# Fitting a nanobody to a bacterial iron-sulfur family protein

A surface that mixes charged, polar and oily groups poses a chemical problem: a binder must cover the oily patches while replacing the hydrogen bonds that polar groups lose with water. The target here, a bacterial protein containing a high potential iron-sulfur protein family domain, presented such a surface across strands, loops and helices.

Target sequence: MAQSTTELKKRAEEVDLSAESTNDDICGNCKYYQEMTDGIGYCAHRQVDMVVGEPWWCKLWEPDKETEAARKKG

Starting nanobody (VHH): QVQLQESGGGLVQAGGSLRLSCAASGSVDSDYNMTWYRQAPGKQREWVATMGNGGQILYASSVEGRFTLSRDNAKNTVYLQMNSLKPEDTAVYYCNLFESDESYWGQGTQVTVSS

Backbone model:
Amino acid sequence: MAQSTTELKKRAEEVDLSAESTNDDICGNCKYYQEMTDGIGYCAHRQVDMVVGEPWWCKLWEPDKETEAARKKG
Amino acid sequence: QVQLQESGGGLVQAGGSLRLSCAASGSVDSDYNMTWYRQAPGKQREWVATMGNGGQILYASSVEGRFTLSRDNAKNTVYLQMNSLKPEDTAVYYCNLFESDESYWGQGTQVTVSS
């Protein structure tokens, strides 16, 4: 079923989707992020399920494997 | 573990059609997210189309209106119907299943469109 603009905005609000992050946690290094093209990807989290910007962030953010490993090495 | 197998590639004349299949086996949820990418020699991998786990279907602008995704859940297979093919569509097409930071790739299927 195609998603309406209203439904997308509601989900974005529910997860505090922001066009910008103030730290290094971004959609681009989130475990749910799948790259589509430069700077744009699909968020596979079931509560998001929409196109997002790579530098964006939401409150459901979790590190992908590369970021998690890099941060553990300190 | 998930294994993917692409099929349906081949040689076709410009203006022709092909249907690619990506069959998934293993421990796959019924609403998994499947993406087609393509890569021509000497070029970066290009996103083609995504069938999201919530039913959203997205196409790259270069293929929108010509390519159509569909799914047969009984067969765990996603199809990419490619119509009005152009020489610039020539590439190896890969299907990808993405699930919580796990990315599974098929071996790829060659599509060659001659002028």
């Amino acid at each position: 079923m195609a998603q309406s603009t209203t439904e997308l905005k509601k989900r974005a609000e529910e997860v505090d989707l922001s066009a910008e992050s103030t730290n290094d946690d971004i959609c681009g290094n989130c475990k749910y992020y799948q790259e589509m093209t430069d700077g744009i990807g699909y968020c596979a989290h079931r509560q998001v399920d929409m196109v997002v910007g790579e530098p964006w962030w939401c409150k459901l953010w979790e590190p992908d494997k590369e970021t998690e490993a890099a941060r553990k090495k300190g | 573990q998930v294994q993917l197998q692409e099929s349906g590639g081949g040689l076709v004349q410009a203006g022709g059609s092909l249907r690619l299949s990506c069959a998934a086996s293993g421990s796959v949820d019924s609403d998994y997210n499947m993406t087609w990418y393509r890569q021509a020699p000497g070029k970066q991998r290009e996103w083609v189309a995504t069938m999201g786990n919530g039913g959203q279907i997205l196409y790259a602008s270069s293929v929108e209106g010509r390519f159509t995704l569909s799914r047969d859940n009984a067969k765990n297979t996603v199809y990419l119907q490619m119509n009005s093919l152009k020489p610039e569509d020539t590439a190896v097409y890969y299907c990808n299943l993405f699930e919580s930071d796990e990315s599974y790739w098929g071996q790829g299927t060659q599509v060659t469109v001659s002028s």

All structures and effects on binding came from computation, with none measured by experiment. Residues were numbered sequentially along each chain, without an antibody numbering scheme. Each variant was built from and compared with the template, the best design up to that point.

## G to T at position 54, N to D at position 96

This variant's predicted binding paralleled the template's. In CDR2, G54 had only grazed the target, whereas T54 hydrogen-bonded to target Q3 and D49. In CDR3, D96 preserved the bond that N96 had made to target Q34. Lost packing by binder L58 and F98 may have offset the gains, and the template stayed.

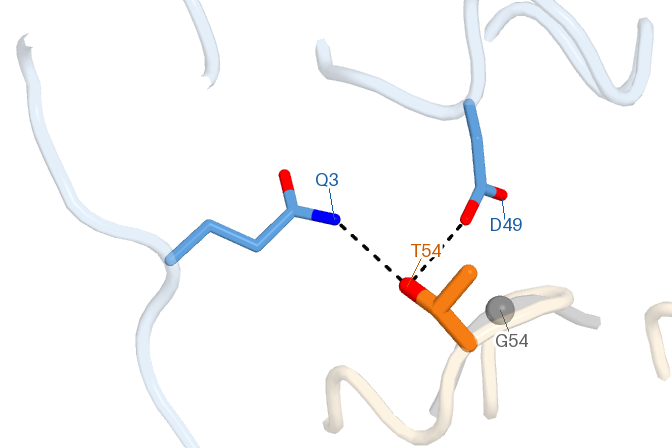
G to T at position 54 near target Q3 and D49, with the old side chain gray, the new one orange and target residues blue. Only one of the repeated predictions is pictured each time, with dashes for its possible hydrogen bonds; the text counts only contacts that most of the models share.

## D to V at position 29, D to Q at position 101

The variant was classed as affinity-preserving in the prediction. V29 in CDR1 gave up a salt bridge to target R46. Q101 in CDR3 still packed against target K31 but lost its backbone bonds and its contacts with target D64 and K65. Relief of repulsion from D64 perhaps compensated. Neither change was kept.

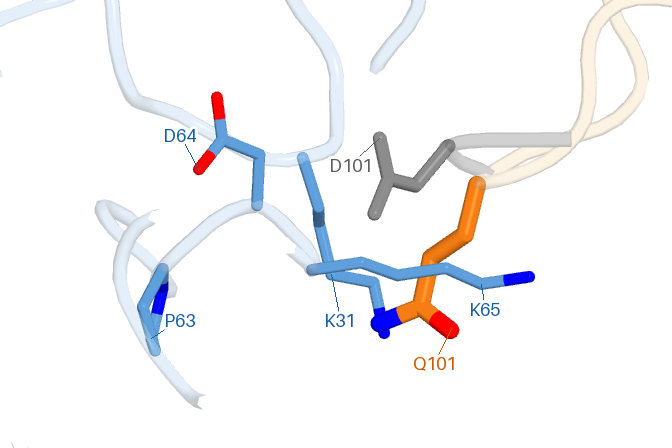
D to Q at position 101 beside target K31, D64 and K65.

## G to N at position 52, Q to N at position 56

These CDR2 changes produced predicted binding equivalent to the template's. N52 packed against and hydrogen-bonded to target Y42, which glycine had scarcely reached. The shorter N56 drew back from target Q3, however, and binder N53 lost bonds involving target Y42 and A44. The exchange appeared even, and the template remained.

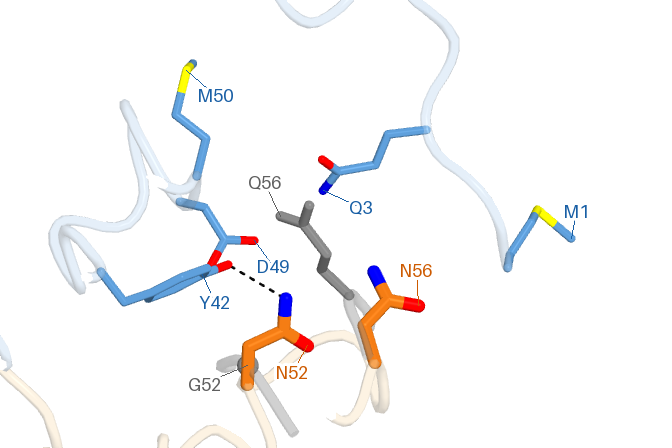
G to N at position 52 and Q to N at position 56 near target Q3, Y42 and D49.

## T to Q at position 35, F to Q at position 98

In predicted binding, this variant underperformed the template and was dropped. No reliable complex emerged. T35 in CDR1 had hydrogen-bonded to target Q34, while F98 in CDR3 had rested against target Y32, Y33, Q34 and A44. Glutamine may have been too long at the first position or a poor substitute for a nonpolar ring at the second.

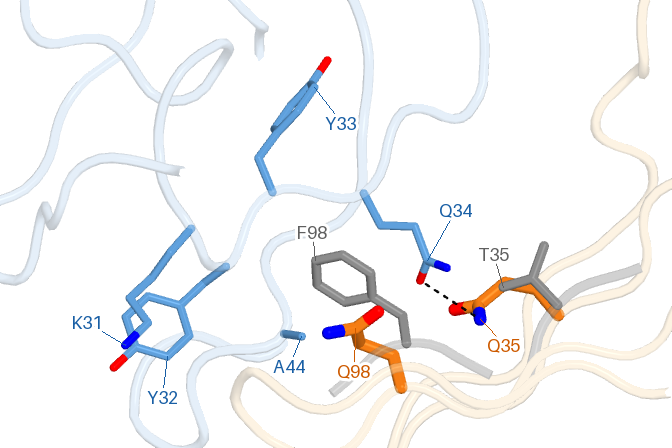
F to Q at position 98 and T to Q at position 35 near target Y32, Y33, Q34 and A44.

## G to S at position 52, E to Y at position 102

This pair was predicted to be affinity-enhancing, and the variant became the template. Serine added a small hydroxyl-bearing side chain that packed against target Y42 and hydrogen-bonded to both Y42 and D49. In CDR3, Y102 surrendered the glutamate's salt bridge and only brushed target K65. The contacts pointed toward serine as the source of the gain, although neither change was tested alone.

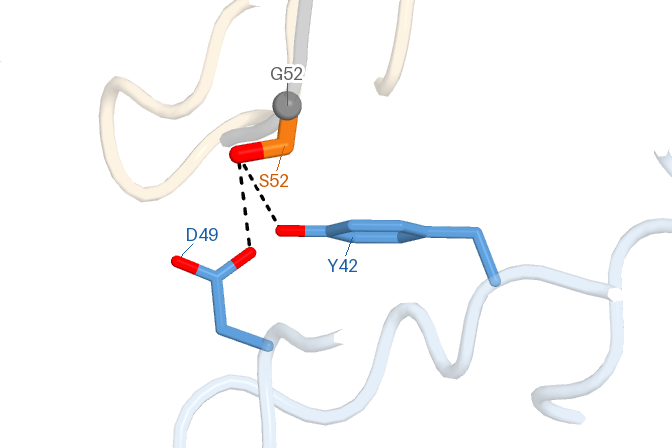
G to S at position 52 beside target Y42 and D49.

## S to T at position 30, F to Y at position 98

These changes gave looser predicted binding, with no trustworthy arrangement of the complex, and were discarded. S30 in CDR1 had made no lasting contact. Suspicion therefore fell on position 98, where an added hydroxyl might not have fitted among the target residues around the ring.

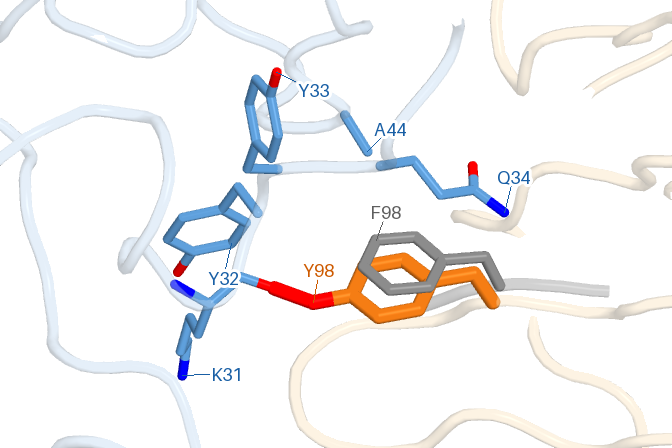
F to Y at position 98 among target Y32, Y33, Q34 and A44.

## N to Q at position 53, G to N at position 54

This variant outperformed the template in predicted binding and replaced it. In the preceding template, both CDR2 residues had made only marginal contact. The longer Q53 hydrogen-bonded to target Y42, D49 and the backbone of A44, while N54 packed against D49 and bonded to it. Neutral amides can donate hydrogen bonds to a carboxylate, and this network plausibly outweighed the lost bonds from binder S52 to target D49 and from binder N33 to target Q34.

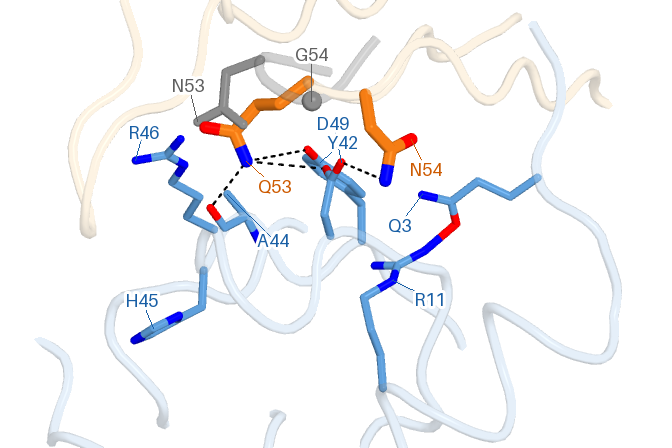
N to Q at position 53 and G to N at position 54 near target Y42, A44 and D49.

## Q to F at position 53, Q to N at position 56

The variant was rated affinity-lowering by the prediction and set aside. F53 packed against target R46 and D49, but the glutamine's hydrogen bonds vanished, including those made through the backbone. Binder N54 also lost its backbone bond to D49. N56 gained bonds to target Y42 and D49, so the loop seemed to have settled differently, and neither change could be blamed alone.

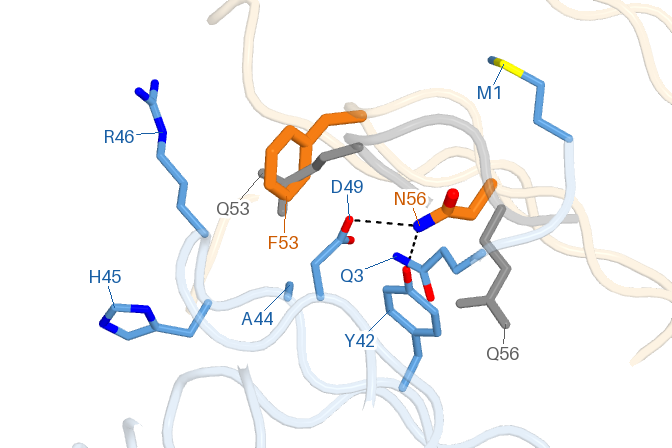
Q to F at position 53 and Q to N at position 56 near target Q3, Y42, R46 and D49.

## S to N at position 52, Q to F at position 53

Compared with the template, these changes produced much looser predicted binding and were rejected. The complex could not be modelled with confidence. S52 had packed against target Y42 beside the hydrogen bonds of binder Q53. Asparagine had been tolerated at position 52 earlier, so enlarging both neighbors at once may have crowded the loop.

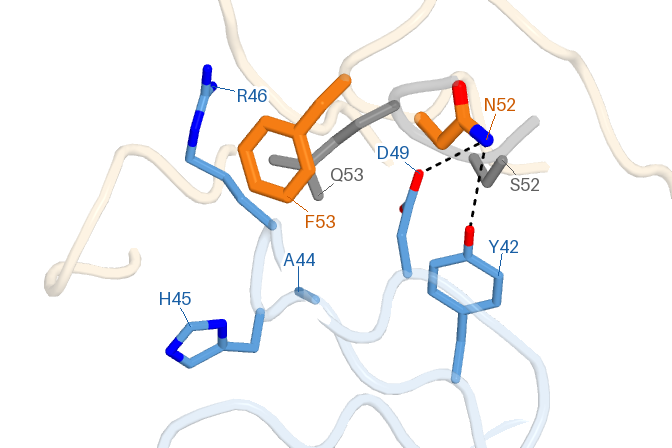
Q to F at position 53 and S to N at position 52 near target Y42, A44, R46 and D49.

## T to S at position 50, F to Y at position 98

Predicted binding fell far below the template's, no dependable structure resulted, and the variant was dropped. T50 in CDR2 had merely skimmed target Y42, whereas F98 had packed extensively. This repeat loss with tyrosine, alongside a different partner change, strengthened the inference that the ring's surroundings disfavored a hydroxyl.

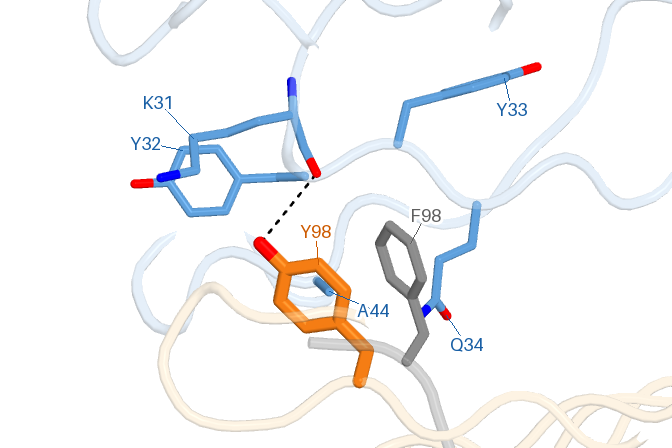
F to Y at position 98 beside target Y32, Y33, Q34 and A44.

## N to E at position 33, S to R at position 100

This pair was computed to be strongly affinity-lowering and was not kept. Its placement on the target was uncertain. N33 in CDR1 had packed against target Y42, and S100 in CDR3 had lain at the edge of target K31 and Y32. Longer side chains may have fitted poorly, and arginine could also have been repelled by the lysine.

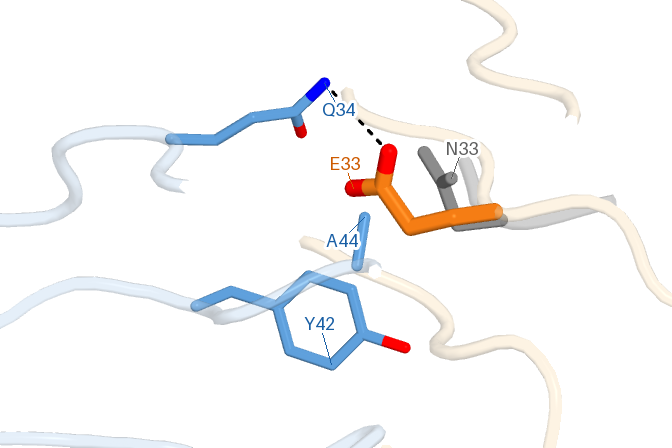
N to E at position 33 near target Q34, Y42 and A44.

## N to D at position 96, D to T at position 101

These changes yielded much looser predicted binding and no credible complex, so the template stood. N96 had bonded to target Q34, and D101 had engaged target K31, D64 and K65. Both positions had accepted changes in the starting design, including this same aspartate, so the earlier contacts did not explain the size of the loss.

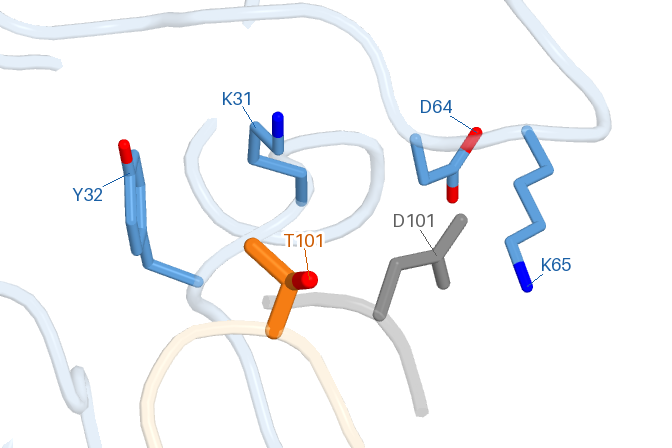
D to T at position 101, with the variant laid onto the template's pose, near target K31, D64 and K65.

## N to D at position 96, S to I at position 100

This variant greatly underperformed the template in predicted binding and was discarded without a reliable structure. Branched isoleucine may have crowded target K31 and Y32, which serine had hardly met. Alternatively, a charge at position 96, beside target Q34, may have become harder to accommodate in this template.

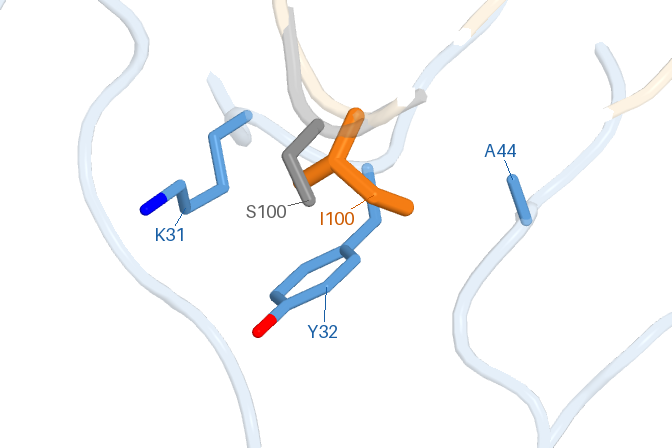
S to I at position 100 near target K31, Y32 and A44.

## N to D at position 54, Y to Q at position 102

The prediction marked this variant as affinity-lowering, and it was not adopted. D54 gained a salt bridge to target R11 and a hydrogen bond to target Q3, but faced target D49 with a like charge where asparagine had bonded to it. Binder Q53 also lost its bonds to target Y42. Q102 gave up only a faint contact with target K65, making repulsion the likelier cause.

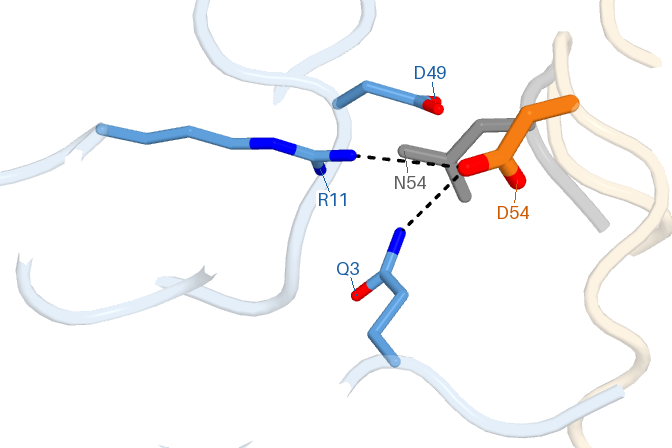
N to D at position 54 among target Q3, R11 and D49.

## N to Q at position 33, T to Q at position 35

These CDR1 changes led to much looser predicted binding and were abandoned. The model found no convincing way to seat the binder. N33 had lain against target Y42 and T35 near target Q34. Both replacements were polar but longer, suggesting limited room here.

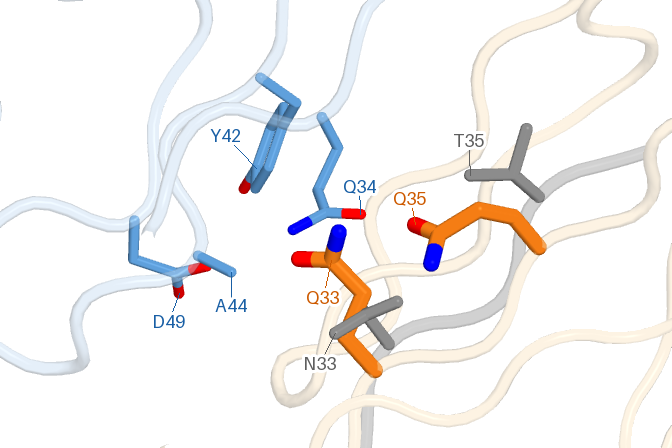
N to Q at position 33 and T to Q at position 35 near target Q34 and Y42.

## Q to F at position 53, L to Y at position 58

This variant's predicted binding surpassed the template's, and both changes were kept. F53 lost the glutamine's side-chain bonds but packed against target A44, R46 and D49, this time retaining backbone bonds to target Y42 and D49. Y58, also in CDR2, covered target M36 and V51 as leucine had, and binder T50 gained contact with M36. Since F53 had appeared in poorer variants, its value seemed to depend on its neighbors, although Y58 might have supplied the gain.

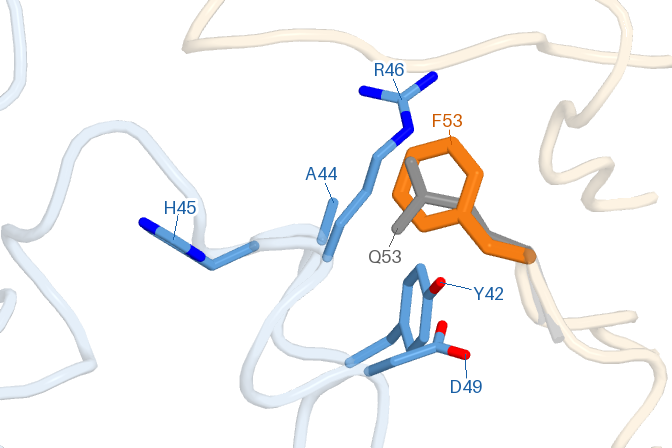
Q to F at position 53 beside target Y42, A44, R46 and D49.

## What the predictions favored

That last variant was the best overall, with far better predicted binding than the start and a moderately confident interface. It differed from the start by S52, F53, N54, Y58 and Y102.

Final sequence: QVQLQESGGGLVQAGGSLRLSCAASGSVDSDYNMTWYRQAPGKQREWVATMSFNGQIYYASSVEGRFTLSRDNAKNTVYLQMNSLKPEDTAVYYCNLFESDYSYWGQGTQVTVSS

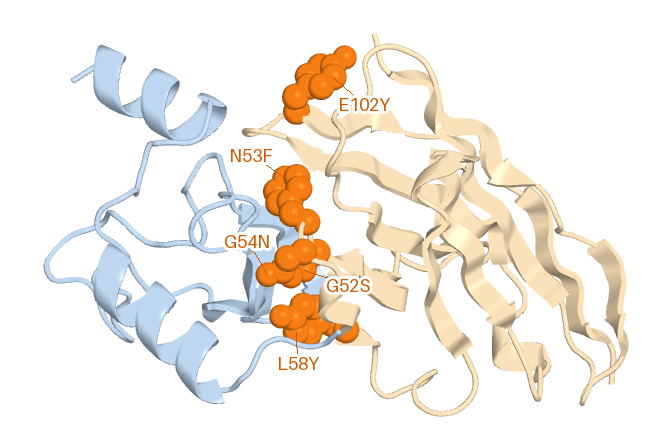
The final complex, with the target pale blue, the binder pale orange and side chains that differ from the start as orange spheres.

Because changes came in pairs, preferences at single positions remained inferences. In CDR2, the predictions favored a small serine at position 52 against target Y42 and a neutral hydrogen-bond donor at 54 facing target D49. Position 53 suited glutamine, or phenylalanine when its backbone bonds survived. Tyrosine at 58 joined framework W47 in covering target M36.

Elsewhere, the favored design kept phenylalanine at 98 against target Y32 through Q34 and A44, and short polar residues at 33, 35 and 96 around target Y42 and Q34, with framework Y37 also bonding to Q34. Acidic binder residues 29, 31 and 99 paired with target R46, while binder D101 bonded to the backbone of target K31 and K65.

The predictions argued against tyrosine or glutamine at 98, longer side chains at 33, 35 or 100, and enlarging 52 and 53 together. They also disfavored a negative charge at 54 and, in the later template, at 96.